# Reshaping a nanobody against an MmcQ/YjbR protein

The starting design was a 118-residue nanobody, modelled against an MmcQ/YjbR family DNA-binding protein from Erysipelothrix.

Target sequence: MKPEKIKQVCLQNKGTVYDFKEEWNAERALVGGKMYLMMGTNKEGDPIVTVKAEPSEGARYREMYPGIITEGYYMNKVHWISIRMDKEVDETLIETLINESYELIFKSLTKKMQTEIK

Starting nanobody: EVQLVESGGGLVQPGGSLRLSCAASGYTVSDLINGWYRQAPGKGREFVAAIFIGGATKYADSVKGRFTISRDNSKNTVYLQMNSLRAEDTAVYYCAAEDTMSYSKEYWGQGTQVTVSS

Predicted structure:
Amino acid sequence: MKPEKIKQVCLQNKGTVYDFKEEWNAERALVGGKMYLMMGTNKEGDPIVTVKAEPSEGARYREMYPGIITEGYYMNKVHWISIRMDKEVDETLIETLINESYELIFKSLTKKMQTEIK
Amino acid sequence: EVQLVESGGGLVQPGGSLRLSCAASGYTVSDLINGWYRQAPGKGREFVAAIFIGGATKYADSVKGRFTISRDNSKNTVYLQMNSLRAEDTAVYYCAAEDTMSYSKEYWGQGTQVTVSS
């Protein structure tokens, strides 16, 4: 999946702010001021997308897609996963993982903020 | 209240080494993205290094291979080890923390002077 399509998927989630953090050379998607996606590179320079997942679901995805889905490179390794963008991955799966990360972060917002966004 | 207090600055000869410390309070250093920035006289503030929640690091190209960011969770402290120092490294060095869970709020220390001179 190309970086522009990832951005478009994020922007379909209501209340998303999508920015570029020049210092990190990384793109981010946020809702209510909380990050739910970071797009950048790992230490080896491989392109990755890092998103939040329920710990059990994250573990399941890592087991199903070894070498493609790994522990979150930048974030808490229990709650975040990284997806290799240079590997063959079903685009529907990537969209699902992005949207699930959005929902996890959205649910963590205050009820007032949730109402104001949706 | 989040507070960041830098120390370890000083005068050092070219080729020398220095270690900066950033004592953090009001948050746990492994919960935020911590970084170092610097500002030389008459210049804008520039990124030096960051250490992410998961432990991944990023560096400005000008310091790669010479500087190392690290943290000690037991002391709630972030470090910048600076080796092979050069005149162009002369600046006020600031410790910073970014909270991606609170509208990307940034916290800054007061700075510590590093002077590299013969």

Numbering runs sequentially along each chain, without an antibody scheme. All structures and binding outcomes here were computed rather than measured.

The nanobody gathered I33, F52, K58 and E98 around the target's W24. Its CDR2 loop lay along target Y73, Y74 and M75, while CDR3 made backbone hydrogen bonds with target G33 and M35 and salt bridges with target K21 and R28. Framework residues Y37 and F47 rested against target E23.

## M101E

Once M101E was introduced, the predicted interaction stayed about the same, and the starting design remained the running best. This CDR3 methionine had leaned on target K34. Glutamate only grazed target K34 and W80, forming no salt bridge, and binder Y103 lost its packing against target G33.

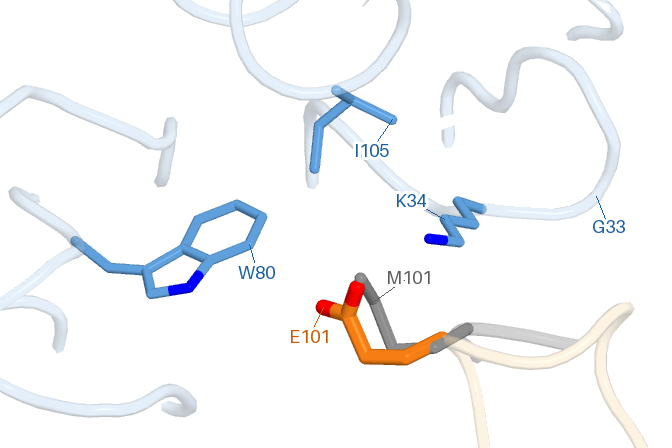
M101E near target G33, K34 and W80, with the old side chain gray, the new one orange and target residues blue. Throughout, dashed lines are the polar contacts of just the one model drawn; the text follows the consensus of the predictions, so the two can differ.

## F52I and Y103M

The F52I and Y103M variant was predicted to bind less tightly than the running best. In CDR2, F52 had touched target W24, M38 and Y74, while Y103 in CDR3 had hydrogen-bonded to target G33 through its backbone. The variant could not be placed reliably, so lost aromatic packing is only a possible explanation.

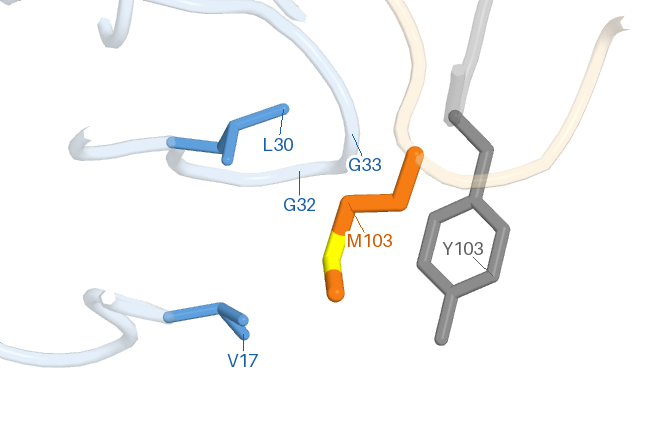
Y103M laid onto the earlier design's pose, near target L30, G32 and G33.

## S104N

Following S104N, the nanobody was expected to bind about as strongly as before, and the substitution was not kept. This CDR3 serine had only brushed target R28, L30 and G33. Asparagine found no lasting partner, suggesting that neither polar side chain contributed much.

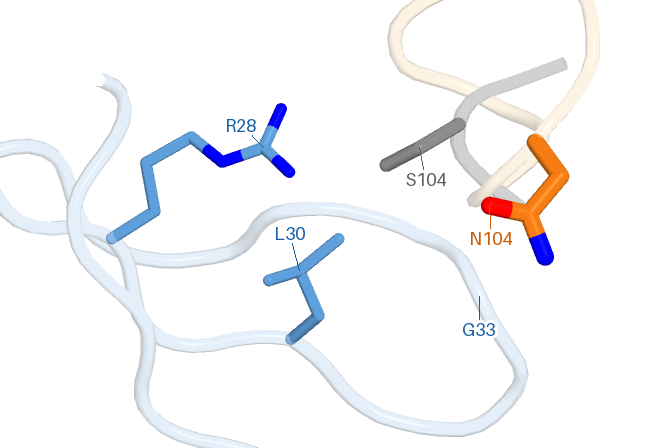
S104N beside target R28, L30 and G33.

## I33V and A50F

With I33V and A50F in place, the modelled interaction weakened. I33 in CDR1 had packed against target W24, which A50 in CDR2 scarcely reached. A phenylalanine may have crowded that tryptophan, but no dependable pose emerged, and the two effects could not be separated.

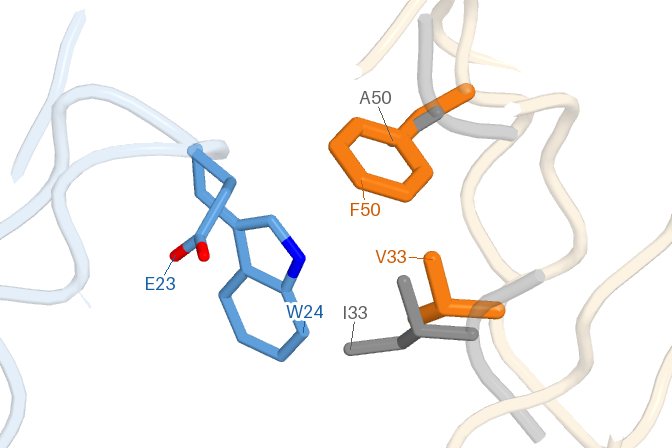
A50F and I33V near target E23 and W24.

## T100P and Y103S

The T100P and Y103S variant formed a tighter predicted complex and became the running best. Both CDR3 positions kept their backbone hydrogen bonds, to target M35 and G33 respectively. Packing at position 100 shifted from target M35 to M75, serine gave up the tyrosine's packing, and binder M101 gained contact with target W80. Proline may have steadied the loop, though either substitution could have driven the gain.

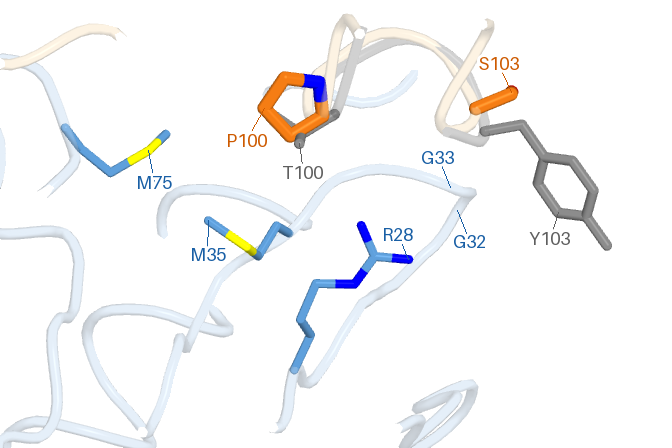
T100P and Y103S with target G33, M35 and M75.

## I53V

Following I53V, the nanobody was predicted to bind more weakly. Like isoleucine, valine at this CDR2 position made a backbone hydrogen bond with target Y74 and lay against target M75. Valine is one carbon smaller, but the contacts themselves did not explain the loss.

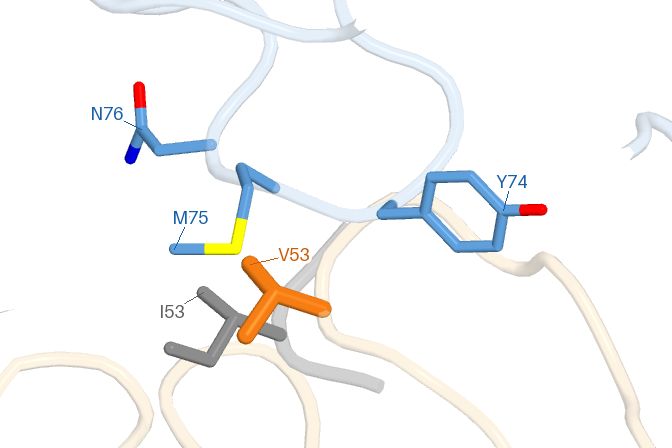
I53V beside target Y74, M75 and N76.

## A56L and K58Y

Once A56L and K58Y were introduced, the computed interaction weakened sharply. In CDR2, A56 had sat against target Y73 and Y74, while K58 lay along target W24 and Y74 and hydrogen-bonded to the W24 backbone. The bulkier pair may have fitted poorly among these rings, although no trustworthy structure showed this.

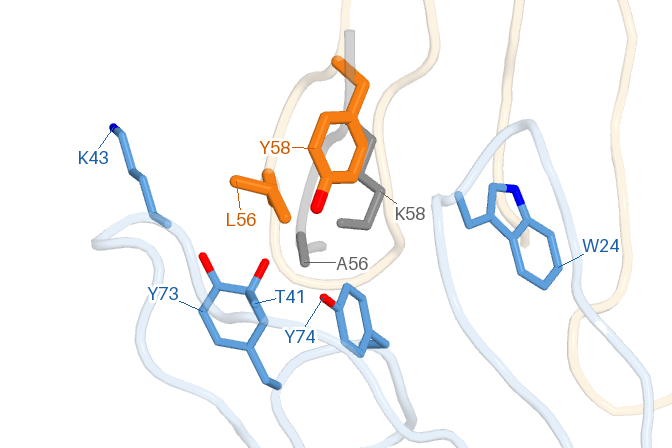
K58Y and A56L near target W24, Y73 and Y74.

## G54D and K58R

The G54D and K58R variant was predicted to bind more tightly, and both CDR2 substitutions joined the running best. Like the glycine, aspartate hydrogen-bonded to the backbone of target Y74, but it added packing on target Y74 and K77 and a salt bridge to that lysine.

Arginine moved position 58's hydrogen bond from the backbone of target W24 to that of E23, and lay against target W24 and N25. Binder Y37 regained contact with target E23, while binder F52 lost target M38. The new charge pair and the arginine's longer reach could both have helped.

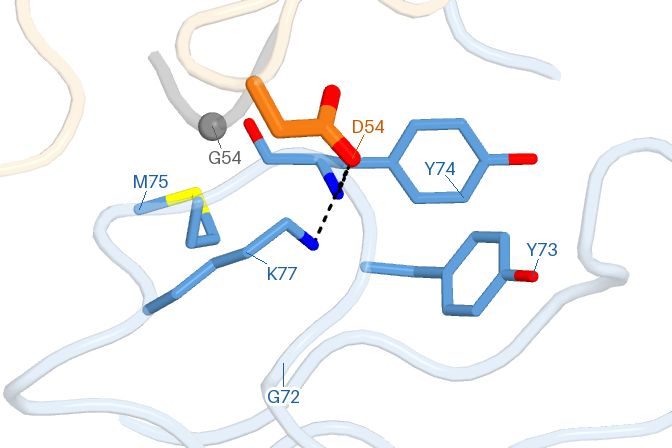
G54D with target Y73, Y74 and K77.

## D54Y and S103H

Following D54Y and S103H, predicted binding was far weaker, with no reliable pose. Tyrosine removed the charge that had paired with target K77, and histidine added bulk where serine had just skimmed target G33. Either could have contributed.

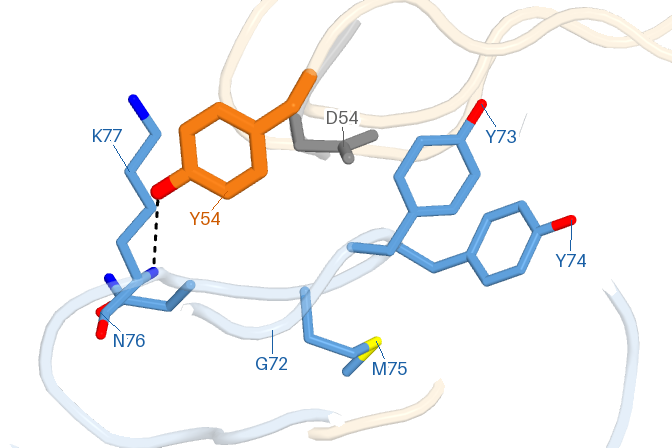
D54Y near target Y74, N76 and K77.

## D54Y and R58Y

When D54Y came with R58Y, the modelled interaction weakened greatly, and the nanobody's placement was uncertain. Binder D54 had paired with target K77, and binder R58 had reached the backbone of target E23. Two neutral rings were probably poor replacements for those charged side chains.

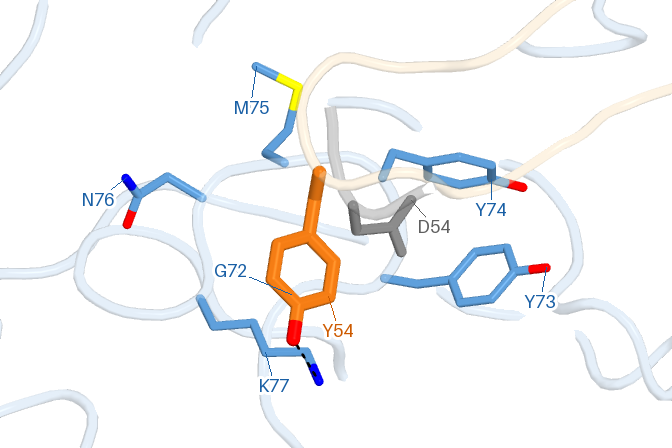
D54Y alongside the target stretch from G72 to K77.

## R58G

The R58G variant was expected to bind less tightly than the running best. Arginine had hydrogen-bonded to target E23 and rested on target W24 and N25, whereas glycine held no steady contact. This lone substitution suggested that the long side chain supported the interface.

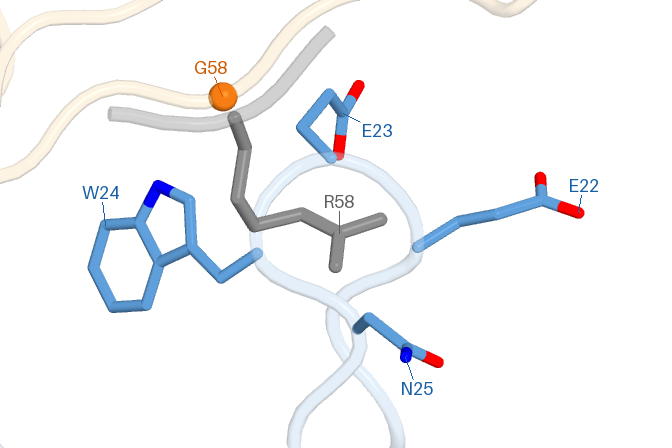
R58G opposite target E23, W24 and N25.

## D54K and M101R

Following D54K and M101R, computed binding was much weaker. Lysine put a positive charge where aspartate had faced target K77, and arginine replaced a methionine that touched target W80. Repulsion from target lysines is plausible, but the pose was too uncertain to confirm it.

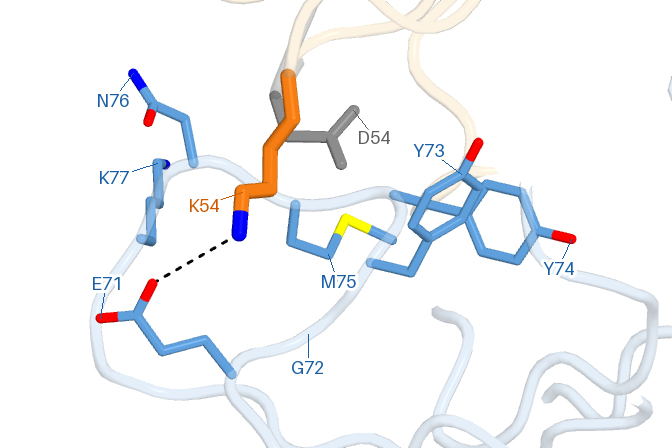
D54K near target E71, Y74 and K77.

## M101E on the updated design

Once M101E was introduced into the running best, the predicted interaction strengthened, and the substitution was kept. Methionine had simply packed against target W80. Glutamate preserved that contact and added a hydrogen bond to it, a salt bridge with target K52 and a backbone hydrogen bond with target M35.

The same substitution had made little difference in the starting design. The intervening changes, perhaps those nearby in CDR3, seem to have brought the carboxylate within reach of its partners.

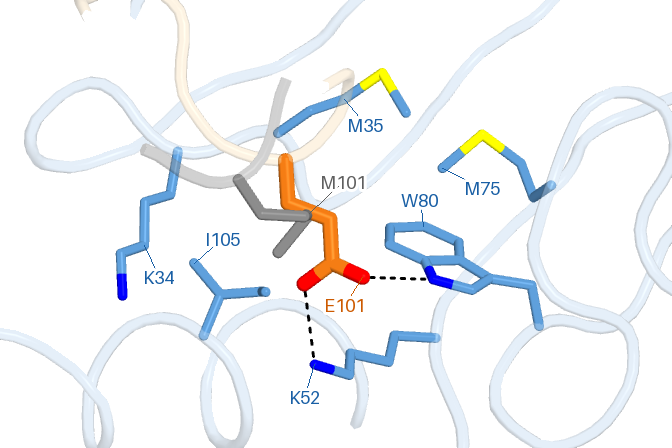
M101E with target M35, K52 and W80.

## R58P

The R58P variant formed a far weaker predicted complex than the running best. Arginine had stretched across target E23, W24 and N25, while proline only grazed target Y74. Proline lacks the reach for those contacts and may also have strained the binder's backbone.

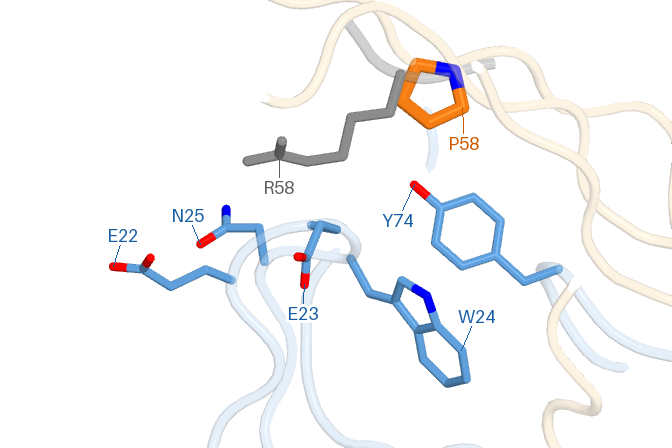
R58P near target E23, W24, N25 and Y74.

## I33M and D54W

Following I33M and D54W, the nanobody was expected to bind far more weakly. Methionine replaced a branched side chain against target W24, and tryptophan put a large neutral ring in place of the acid paired with target K77. Without a credible pose, the roles of shape and charge remained unresolved.

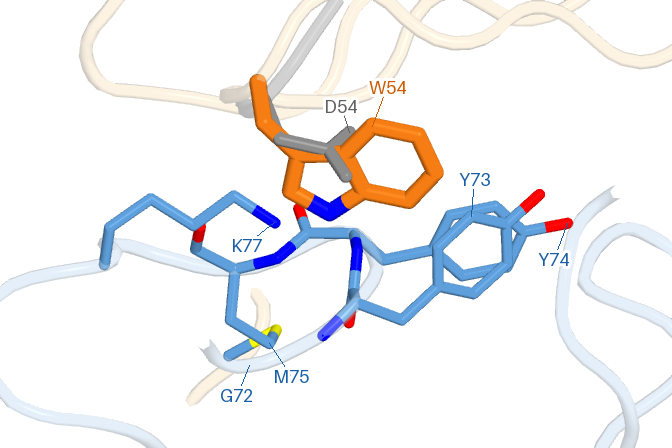
D54W laid onto the earlier design's pose, beside target Y73, Y74 and K77.

## R58K and E101I

With R58K and E101I introduced, the modelled interaction weakened. Lysine returned to its original contacts with target W24 and Y74. Isoleucine touched target K34 and W80 and kept the backbone bond to target M35, but lost the salt bridge to target K52 and the hydrogen bond to W80. Binder E98 also slipped off target W24. The missing polar contacts are a plausible cause, though neither substitution was isolated.

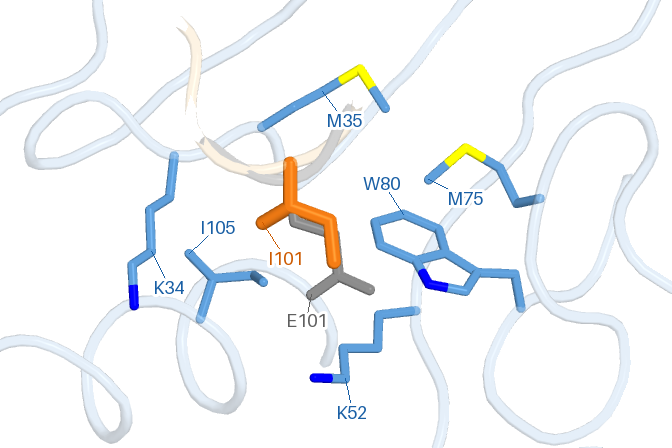
E101I among target K34, M35, K52 and W80.

## I33V and A56V

The I33V and A56V variant was predicted to bind more tightly and became the running best. Binder V33 retained only a light touch on target W24, while V56 packed against target Y73 and Y74 as alanine had. Valine may have covered those rings more fully, but the contacts did not establish which substitution helped.

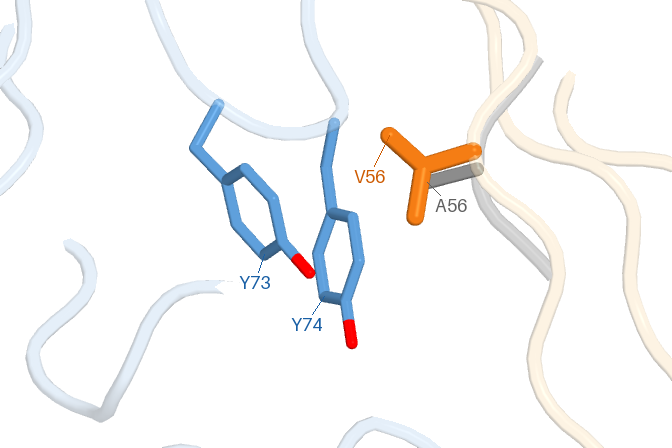
A56V against target Y73 and Y74.

## The resulting design

That variant was the best overall, with a confidently modelled interface and far stronger predicted binding than the start. It carried I33V, G54D, A56V, K58R, T100P, M101E and Y103S.

Final nanobody: EVQLVESGGGLVQPGGSLRLSCAASGYTVSDLVNGWYRQAPGKGREFVAAIFIDGVTRYADSVKGRFTISRDNSKNTVYLQMNSLRAEDTAVYYCAAEDPESSSKEYWGQGTQVTVSS

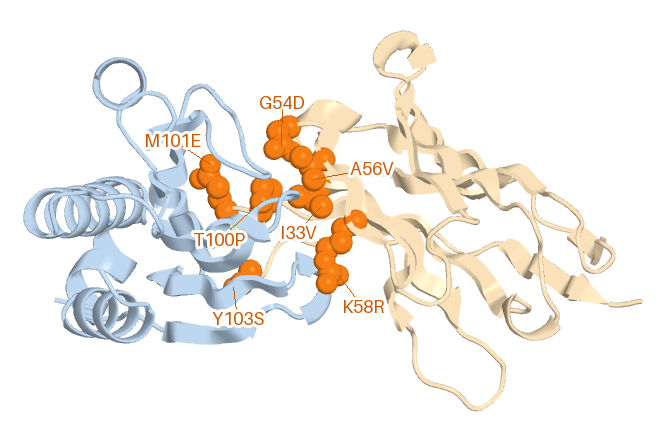
The whole final complex, with the target pale blue, the binder pale orange and side chains that differ from the start as orange spheres.

## What this target wants from a binder

The predictions favored hydrophobic packing around target W24 and Y73 to M75, supplied by binder F52, I53, V56 and P100. Around that core, binder Y37 and F47 met target E23, binder E98 paired with target K21, and a small serine at binder position 103 sufficed to hydrogen-bond with target G33.

They also favored acids at binder positions 54 and 101 and a long, positive side chain at 58. Glutamate at 101 engaged target K52 and W80, but helped only after other changes. Aspartate at 54 held target Y74, although its salt bridge to target K77 was absent from the final model. Arginine at 58 spanned target E23 and W24.

The clearest things to avoid in the binder were glycine or proline at 58 and valine at 53. Aromatic or positive residues at 54, tyrosine at 58, leucine at 56, phenylalanine at 50 and isoleucine at 52 also accompanied weaker predicted binding, though each was tried only alongside another substitution.